Nanobody substitutions against a Paenibacillaceae IDEAL domain-containing protein

The binder covers a mostly helical surface of an IDEAL domain-containing protein from Paenibacillaceae, where exposed hydrophobic side chains lie among acidic and basic ones. It is a nanobody (VHH), and all three of its binding loops, CDR1, CDR2 and CDR3, reach this surface.

Target sequence: MNNISKQAIWQAVNSDEYGDWLVEIAQEHTRLARELIVNKHLTDENKEIFAARIEQLRKERDSILRQFEGR

Starting binder: ELQLVESGGGLVQAGGSLTVSCAASGDDFPILLMGWSRQAPGKERELVAEIFANGKTNYADTVKGRFTISRDNAKNTLYLQMNSLKPEDTAMYYCAALTIEDSGDFGLHWGQGTQVTVSG

A model of the two together, with the target as the first chain:
């Protein structure tokens, strides 16, 4: 489920264990998203690889956030 | 929309101290990371310091031991204490925040900057 409460998000970002992971995920996601928009040297194959990695990062984020749902 | 407003910049002599502040206001998005970057004329913007939601901090090597980042959660304000200032610290200092938005997407927000000038 992609509808994660704001309370769960606040709890996850403030956690000692998962807060660092969420920052790492966000930084890599942002870097890849920017590369897809501005890097004219990307091949179609590289674009597919970056898109798959972005989707993996979104799934990792959601997995972390769901651990705080219902608290 | 989350808004960031820097203040506290000014002219200071070399060896002096200065604190810059960043007040966050607007939408109540969870903030993963806040930080300071700086840009001197003709140079690229560079990271100075960052603070995670859980309180962990990172600093650029060029400022370690001289600068301290901190956050007052009650005032929703980010600080950068700058000691032992050098002329090479002269730059526009920008506040930034990395958020998780309601959609689950990440947001990067920047302030307009505050000028710090260190004279020799």
């Amino acid at each position: 489920m992609n509808n994660i409460s704001k309370q769960a998000i606040w709890q996850a970002v403030n956690s000692d264990e998962y807060g660092d992971w969420l920052v790492e995920i966000a930084q890599e996601h942002t870097r890849l998203a920017r590369e897809l928009i501005v890097n004219k040297h990307l091949t179609d194959e590289n674009k597919e690889i970056f898109a798959a990695r972005i989707e993996q990062l979104r799934k990792e984020r959601d997995s972390i956030l769901r651990q705080f749902e219902g608290r | 929309e989350l808004q960031l407003v820097e203040s506290g910049g000014g002219l200071v002599q070399a060896g002096g101290s200065l604190t810059v502040s960043c007040a966050a206001s607007g939408d109540d998005f969870p903030i993963l990371l806040m930080g300071w970057s700086r840009q001197a004329p003709g140079k690229e913007r560079e990271l100075v310091a960052e603070i995670f939601a859980n309180g962990k901090t990172n600093y650029a090597d060029t400022v370690k031991g001289r600068f301290t980042i901190s956050r007052d959660n009650a005032k929703n304000t980010l600080y950068l204490q700058m000691n032992s200032l050098k002329p090479e610290d002269t730059a526009m200092y920008y506040c930034a925040a990395l958020t998780i938005e309601d959609s689950g997407d990440f947001g990067l927000h920047w302030g307009q900057g505050t000028q710090v000038t260190v004279s020799g």

All structures and outcomes here are computed, and none has been checked by experiment. Each step is compared with the baseline, the best design up to that point. Substitutions are always in the binder, and numbering is sequential along each chain rather than by an antibody scheme.

1. Leu32Phe in CDR1 is paired with Ala53Thr in CDR2. Leu32 rests against target Val13, Leu22 and Val23, and Ala53 against target Val13 and Asn14. The pair is computed to be unfavorable. No reliable binding pose emerges, possibly because two larger side chains crowd the same part of the target.

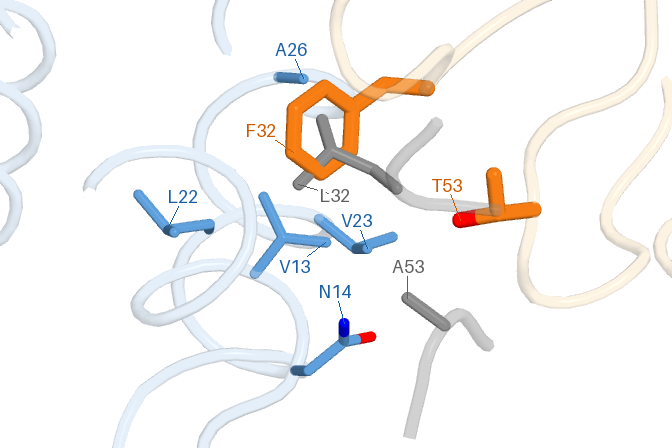
Leu32Phe and Ala53Thr, with old side chains in gray, new ones in orange, and target residues including Val13, Asn14, Leu22 and Val23 in blue. Here and below, any dashes link polar atoms that lie close in one sampled model; the discussion ignores those that don't recur across predictions.

2. Glu101Ser shortens a CDR3 residue that has no stable target contact. The computed effect is neutral, and the baseline stays. Ser101 grazes target Ile9, while binder Pro30 and Ile100 lose some packing. The glutamate's charge appears dispensable.

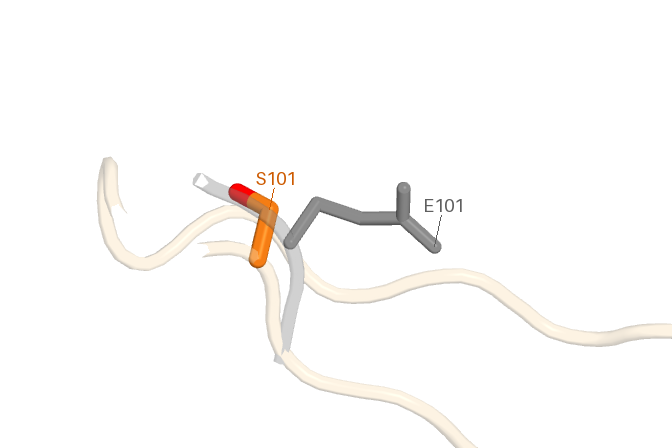
Glu101Ser, with no target residue near enough to be drawn.

3. Pro30Trp and Ala53Val enlarge residues in CDR1 and CDR2. Pro30 lies against target Lys6, Ile9 and Trp10, and Ala53 meets target Val13 and Asn14. This step is computed to be strongly unfavorable. The binder cannot be placed with confidence, and added bulk at either position could be responsible.

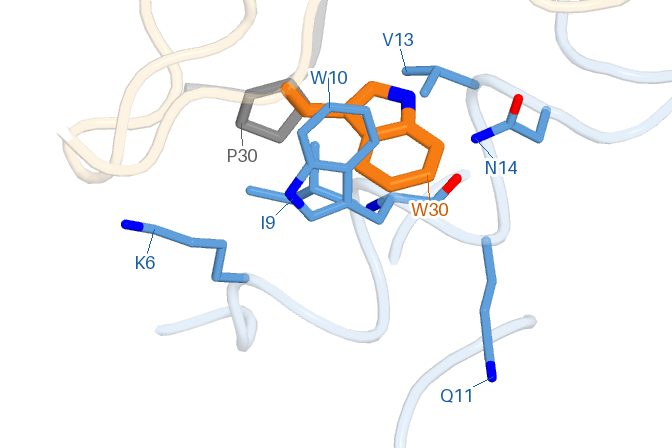
Pro30Trp laid onto the baseline pose, near target Lys6, Ile9, Trp10 and Val13.

4. Asp28Asn in CDR1 comes with Phe106Met in CDR3. Asp28 has a backbone hydrogen bond to target Lys6, and Phe106 sits among target Ile25, Ala26, His29 and Arg61. The computed result is unfavorable, with an uncertain pose. Losing the well-packed aromatic ring is a plausible cause, though the substitutions are not separated.

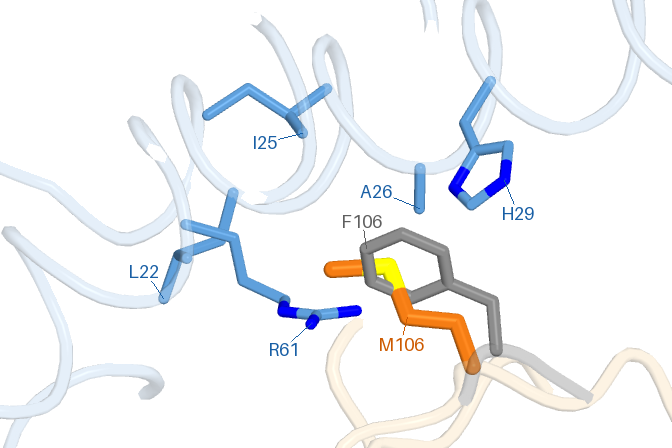
Phe106Met beside target Ile25, Ala26, His29 and Arg61.

5. Asp28Glu and Phe29Leu alter neighbors in CDR1, the first hydrogen-bonded to target Lys6 and the second just brushing target Trp10. Together they are computed to be unfavorable. There is no dependable pose, so contacts cannot explain the result.

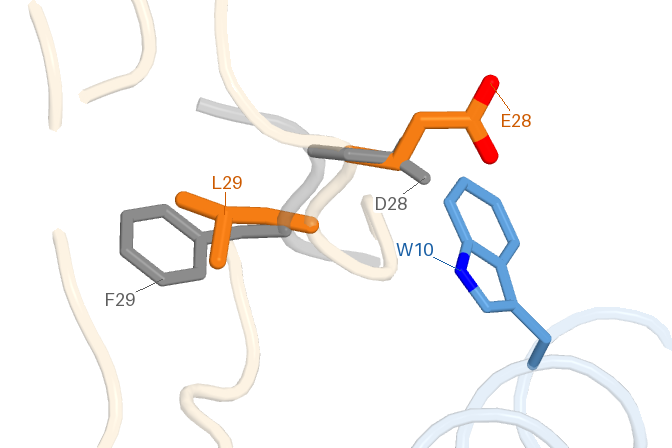
Asp28Glu and Phe29Leu near target Trp10.

6. Leu32Gly removes the side chain covering target Val13, Leu22 and Val23, while Gly104Leu adds one where the CDR3 backbone hydrogen-bonds to target Arg61. The combination is computed to be highly unfavorable and leaves the pose unresolved. Lost hydrophobic packing at 32, crowding at 104, or both may contribute.

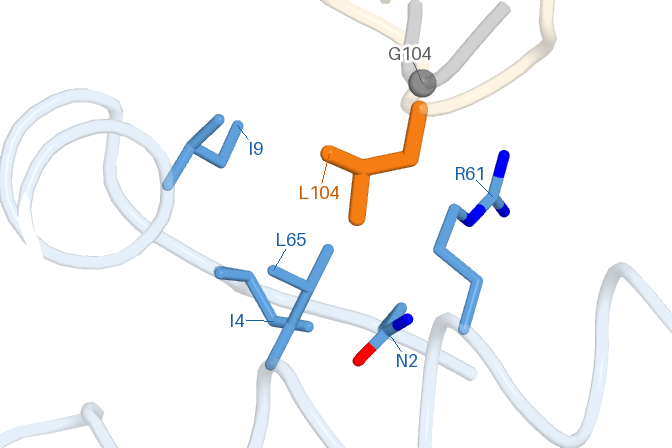
Gly104Leu near target Ile4, Ile9, Arg61 and Leu65.

7. Pro30Ile is combined with Phe52Tyr in CDR2. Pro30 contacts target Lys6, Ile9 and Trp10, and Phe52 contacts target Asp20 and Val23. The pair is computed to be strongly favorable, and both enter the baseline. Each keeps its partners, and Ile30 also reaches target Val13. Binder Asn54 gains contacts with target Asn14 and Ser15, although Asp28 loses its hydrogen bond. Isoleucine may cover the hydrophobic patch more fully, and tyrosine may suit its acidic edge, but neither can be credited alone.

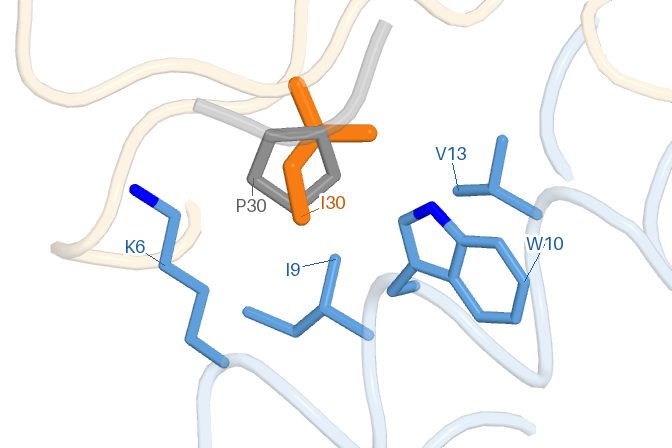
Pro30Ile against target Lys6, Ile9, Trp10 and Val13.

8. Ala53Leu enlarges a residue that now only skims target Val13 and Asn14. By itself, it is computed to be strongly unfavorable. Leu53 presses on target Val13, while its neighbors Tyr52 and Asn54 lose their packing against target Asp20 and Asn14, respectively. There seems to be too little room for leucine without disturbing CDR2.

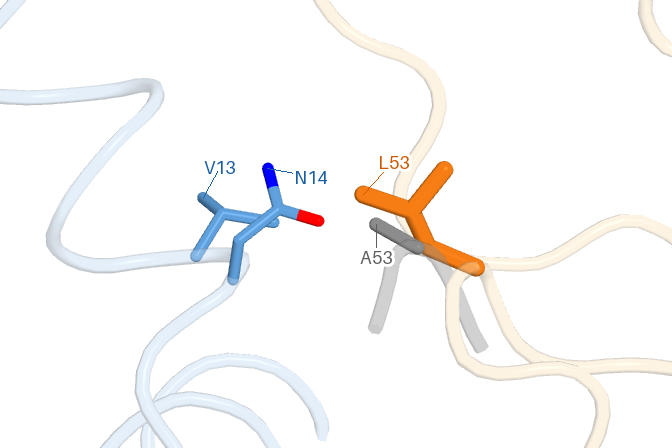
Ala53Leu beside target Val13 and Asn14.

9. Asn54Phe accompanies Ile100Pro. Asn54 touches target Asn14 and hydrogen-bonds to the backbone of target Ser15, while Ile100 in CDR3 leans on target Ile9. The computed outcome is very unfavorable, with no trustworthy pose. A phenylalanine side chain cannot make that hydrogen bond, and proline may distort CDR3, so either could be the cause.

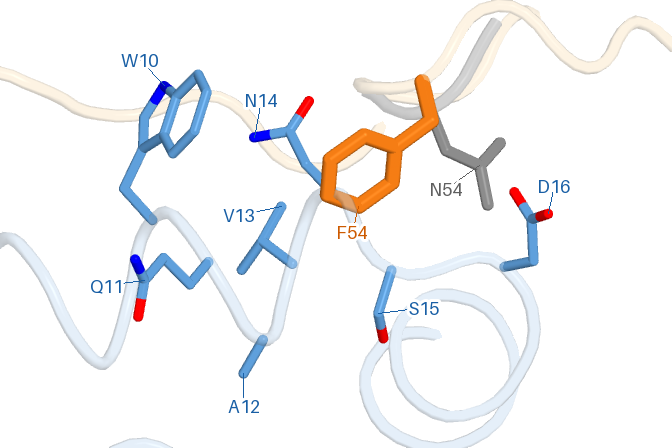
Asn54Phe laid onto the baseline pose, near target Val13, Asn14, Ser15 and Asp16.

10. Ile30Trp and Asn54Val replace the residues that meet target Lys6, Ile9, Trp10 and Val13, and target Asn14 and Ser15, respectively. They are computed to be strongly unfavorable. Trp30 no longer reaches target Val13, and Val54 still touches target Asn14 but lacks the hydrogen bond. The lost polar contact or tryptophan's bulk may outweigh gains elsewhere, which include a salt bridge from Asp28 to target Lys6.

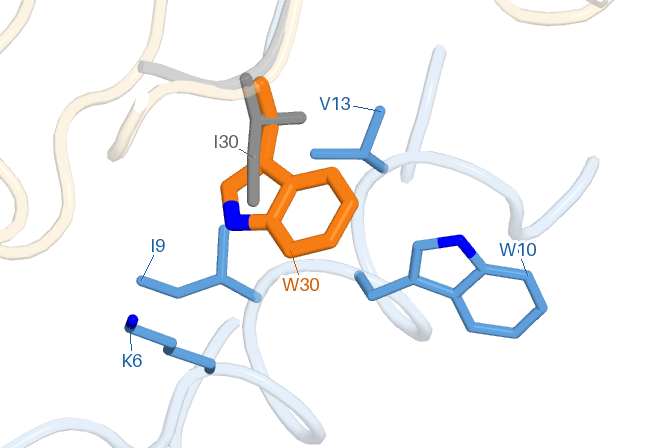
Ile30Trp with target Lys6, Ile9, Trp10 and Val13.

11. Asp102Arg reverses the charge of a CDR3 residue that forms a salt bridge with target Lys6. It is computed to make little difference and is not kept. Arg102 makes a backbone-to-backbone hydrogen bond with target Ile4, which suggests that the salt bridge is either minor or compensated.

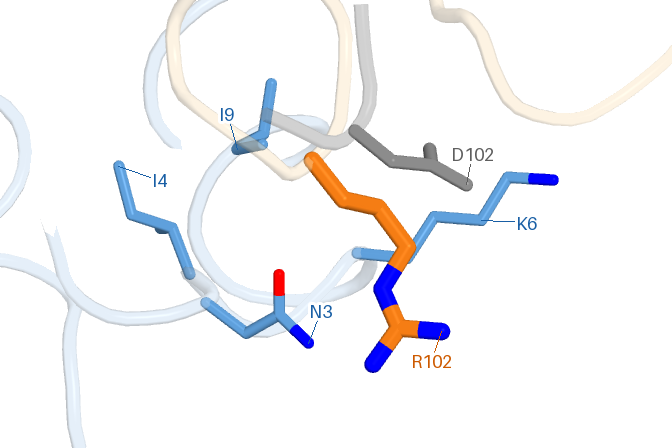
Asp102Arg near target Asn3, Ile4, Lys6 and Ile9.

12. Glu101Asp and Gly104Val both lie in CDR3, where Glu101 grazes target Ile9 and the Gly104 backbone bonds to target Arg61. Computed to be favorable, both are carried forward. Asp101 remains peripheral, whereas Val104 keeps the hydrogen bond and nestles against target Ile9, Arg61 and Leu65. Binder Leu108 also meets target Thr30. The added hydrophobic contact may explain the gain, though neither substitution is tested alone.

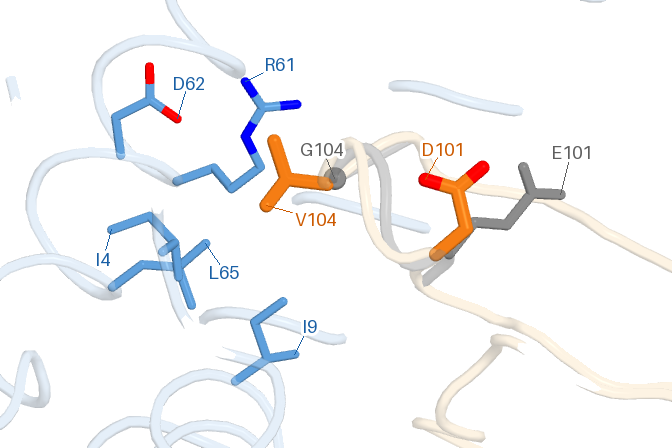
Gly104Val and Glu101Asp with target Ile9, Arg61, Asp62 and Leu65.

13. Ala53Asn and Phe106Gln introduce amides where alanine touches target Val13 and phenylalanine contacts target Ile25, Ala26, His29 and Arg61. The variant is computed to be highly unfavorable, and its placement is uncertain. Polar groups are probably poor replacements at these nonpolar contacts, and asparagine may also be too large at 53.

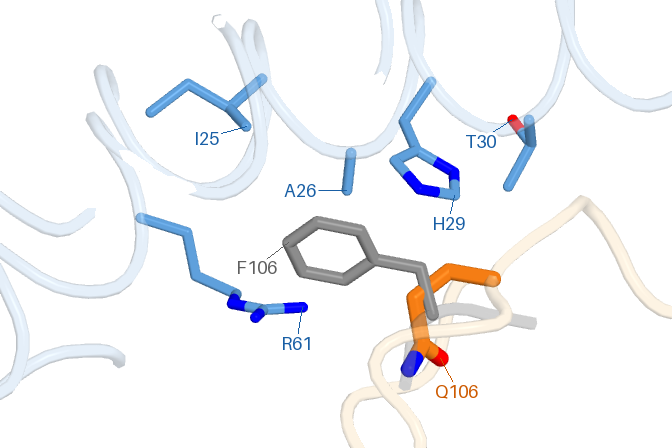
Phe106Gln laid onto the baseline pose, near target Ile25, Ala26, His29 and Arg61.

14. Ile31Tyr in CDR1 is paired with Leu98Tyr in CDR3. Ile31 hardly reaches target Val13, while Leu98 rests on target Val23 and Ala26. The computed effect is strongly unfavorable. Tyr31 finds no lasting partner, and Tyr98 hydrogen-bonds to target His29 and Arg61 in a shifted pose. Binder Ile30 and Leu32 leave target Val13, and Leu33 leaves target Val23. The new bonds apparently cannot repay the displaced CDR1 packing.

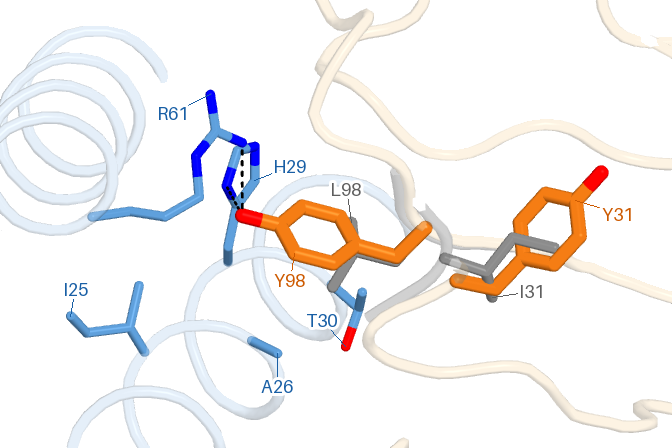
Leu98Tyr and Ile31Tyr, with the old binder laid onto the new pose, near target Ala26, His29, Thr30 and Arg61.

15. Ile30Phe and Leu108Thr change the residue covering target Lys6, Ile9, Trp10 and Val13 and the CDR3 residue touching target Thr30. The step is computed to be neutral, so the baseline stands. Thr108 keeps its contact, but Phe30 misses target Val13 and Ile100 loses target Ile9. Losing the Val13 contact is therefore unlikely to explain step 10 by itself.

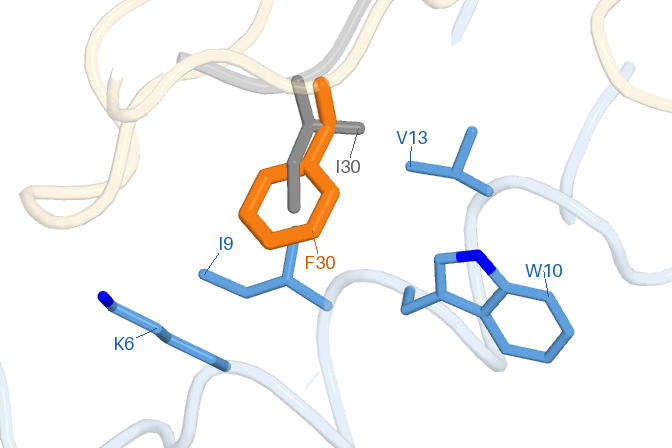
Ile30Phe against target Lys6, Ile9, Trp10 and Val13.

16. Asn54Arg lengthens the CDR2 residue that contacts target Asn14 and the backbone of target Ser15. It is computed to be favorable and joins the baseline. Arg54 hydrogen-bonds to both residues' backbones and forms salt bridges with target Asp16 and Asp20. Binder Lys56 gives up its bridge to that same Asp20, while Glu50 and Tyr52 gain hydrogen bonds to target Gln27 and Glu24, respectively. A long, positive hydrogen-bond donor appears well matched to this acidic patch.

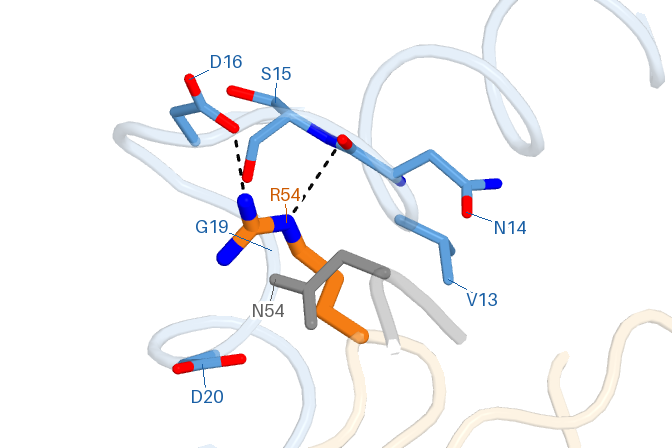
Asn54Arg with target Asn14, Ser15, Asp16, Gly19 and Asp20.

17. Ile30Leu moves the branch point of the side chain lying on target Lys6, Ile9, Trp10 and Val13. The computed result is essentially unchanged, and isoleucine stays. Leu30 keeps all but target Lys6, which forms a salt bridge with binder Asp102. Either aliphatic shape seems to fit.

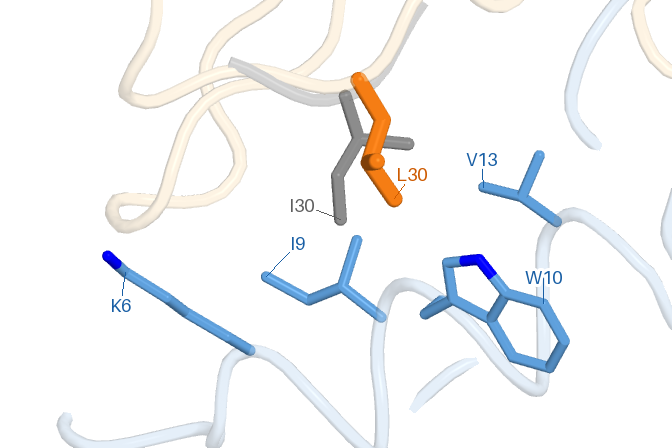
Ile30Leu beside target Lys6, Ile9, Trp10 and Val13.

The best design overall comes from step 16 and carries Pro30Ile, Phe52Tyr, Asn54Arg, Glu101Asp and Gly104Val. Relative to the start, this set is computed to be strongly favorable, and the interface is predicted with confidence.

Final binder: ELQLVESGGGLVQAGGSLTVSCAASGDDFIILLMGWSRQAPGKERELVAEIYARGKTNYADTVKGRFTISRDNAKNTLYLQMNSLKPEDTAMYYCAALTIDDSVDFGLHWGQGTQVTVSG

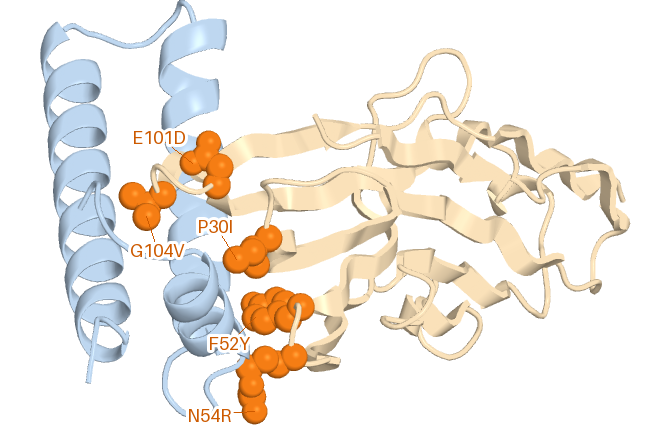
The final complex, with the target in pale blue, the binder in pale orange, and side chains that differ from the start as orange spheres.

The predictions favor a binder that covers the target's helices with hydrophobic side chains. In CDR1, isoleucine or leucine at 30 suits target Ile9, Trp10 and Val13, with phenylalanine apparently tolerated, while Leu32 and Leu33 extend the cover toward target Val23. In CDR3, the favored arrangement has Leu98 on target Ala26, an aromatic ring at 106 against target Ile25 and His29, and valine at 104 beside target Arg61 and Leu65. Much of this evidence comes from paired substitutions.

Along the acidic patch of target Asp16, Asp20 and Glu24, the predictions favor positive charge and hydrogen-bond donors, most clearly arginine at binder position 54, accompanied by Tyr52 and Lys56. Charge at 101 and 102 seems to matter little. Position 53 is best kept small, since every variant that enlarges it is computed to be unfavorable, although only leucine is tested alone. On the weaker evidence of pairs, the predictions also argue against tryptophan at 30, glycine or phenylalanine at 32, nonpolar residues at 54, tyrosine at 98, proline at 100, and removing the ring at 106.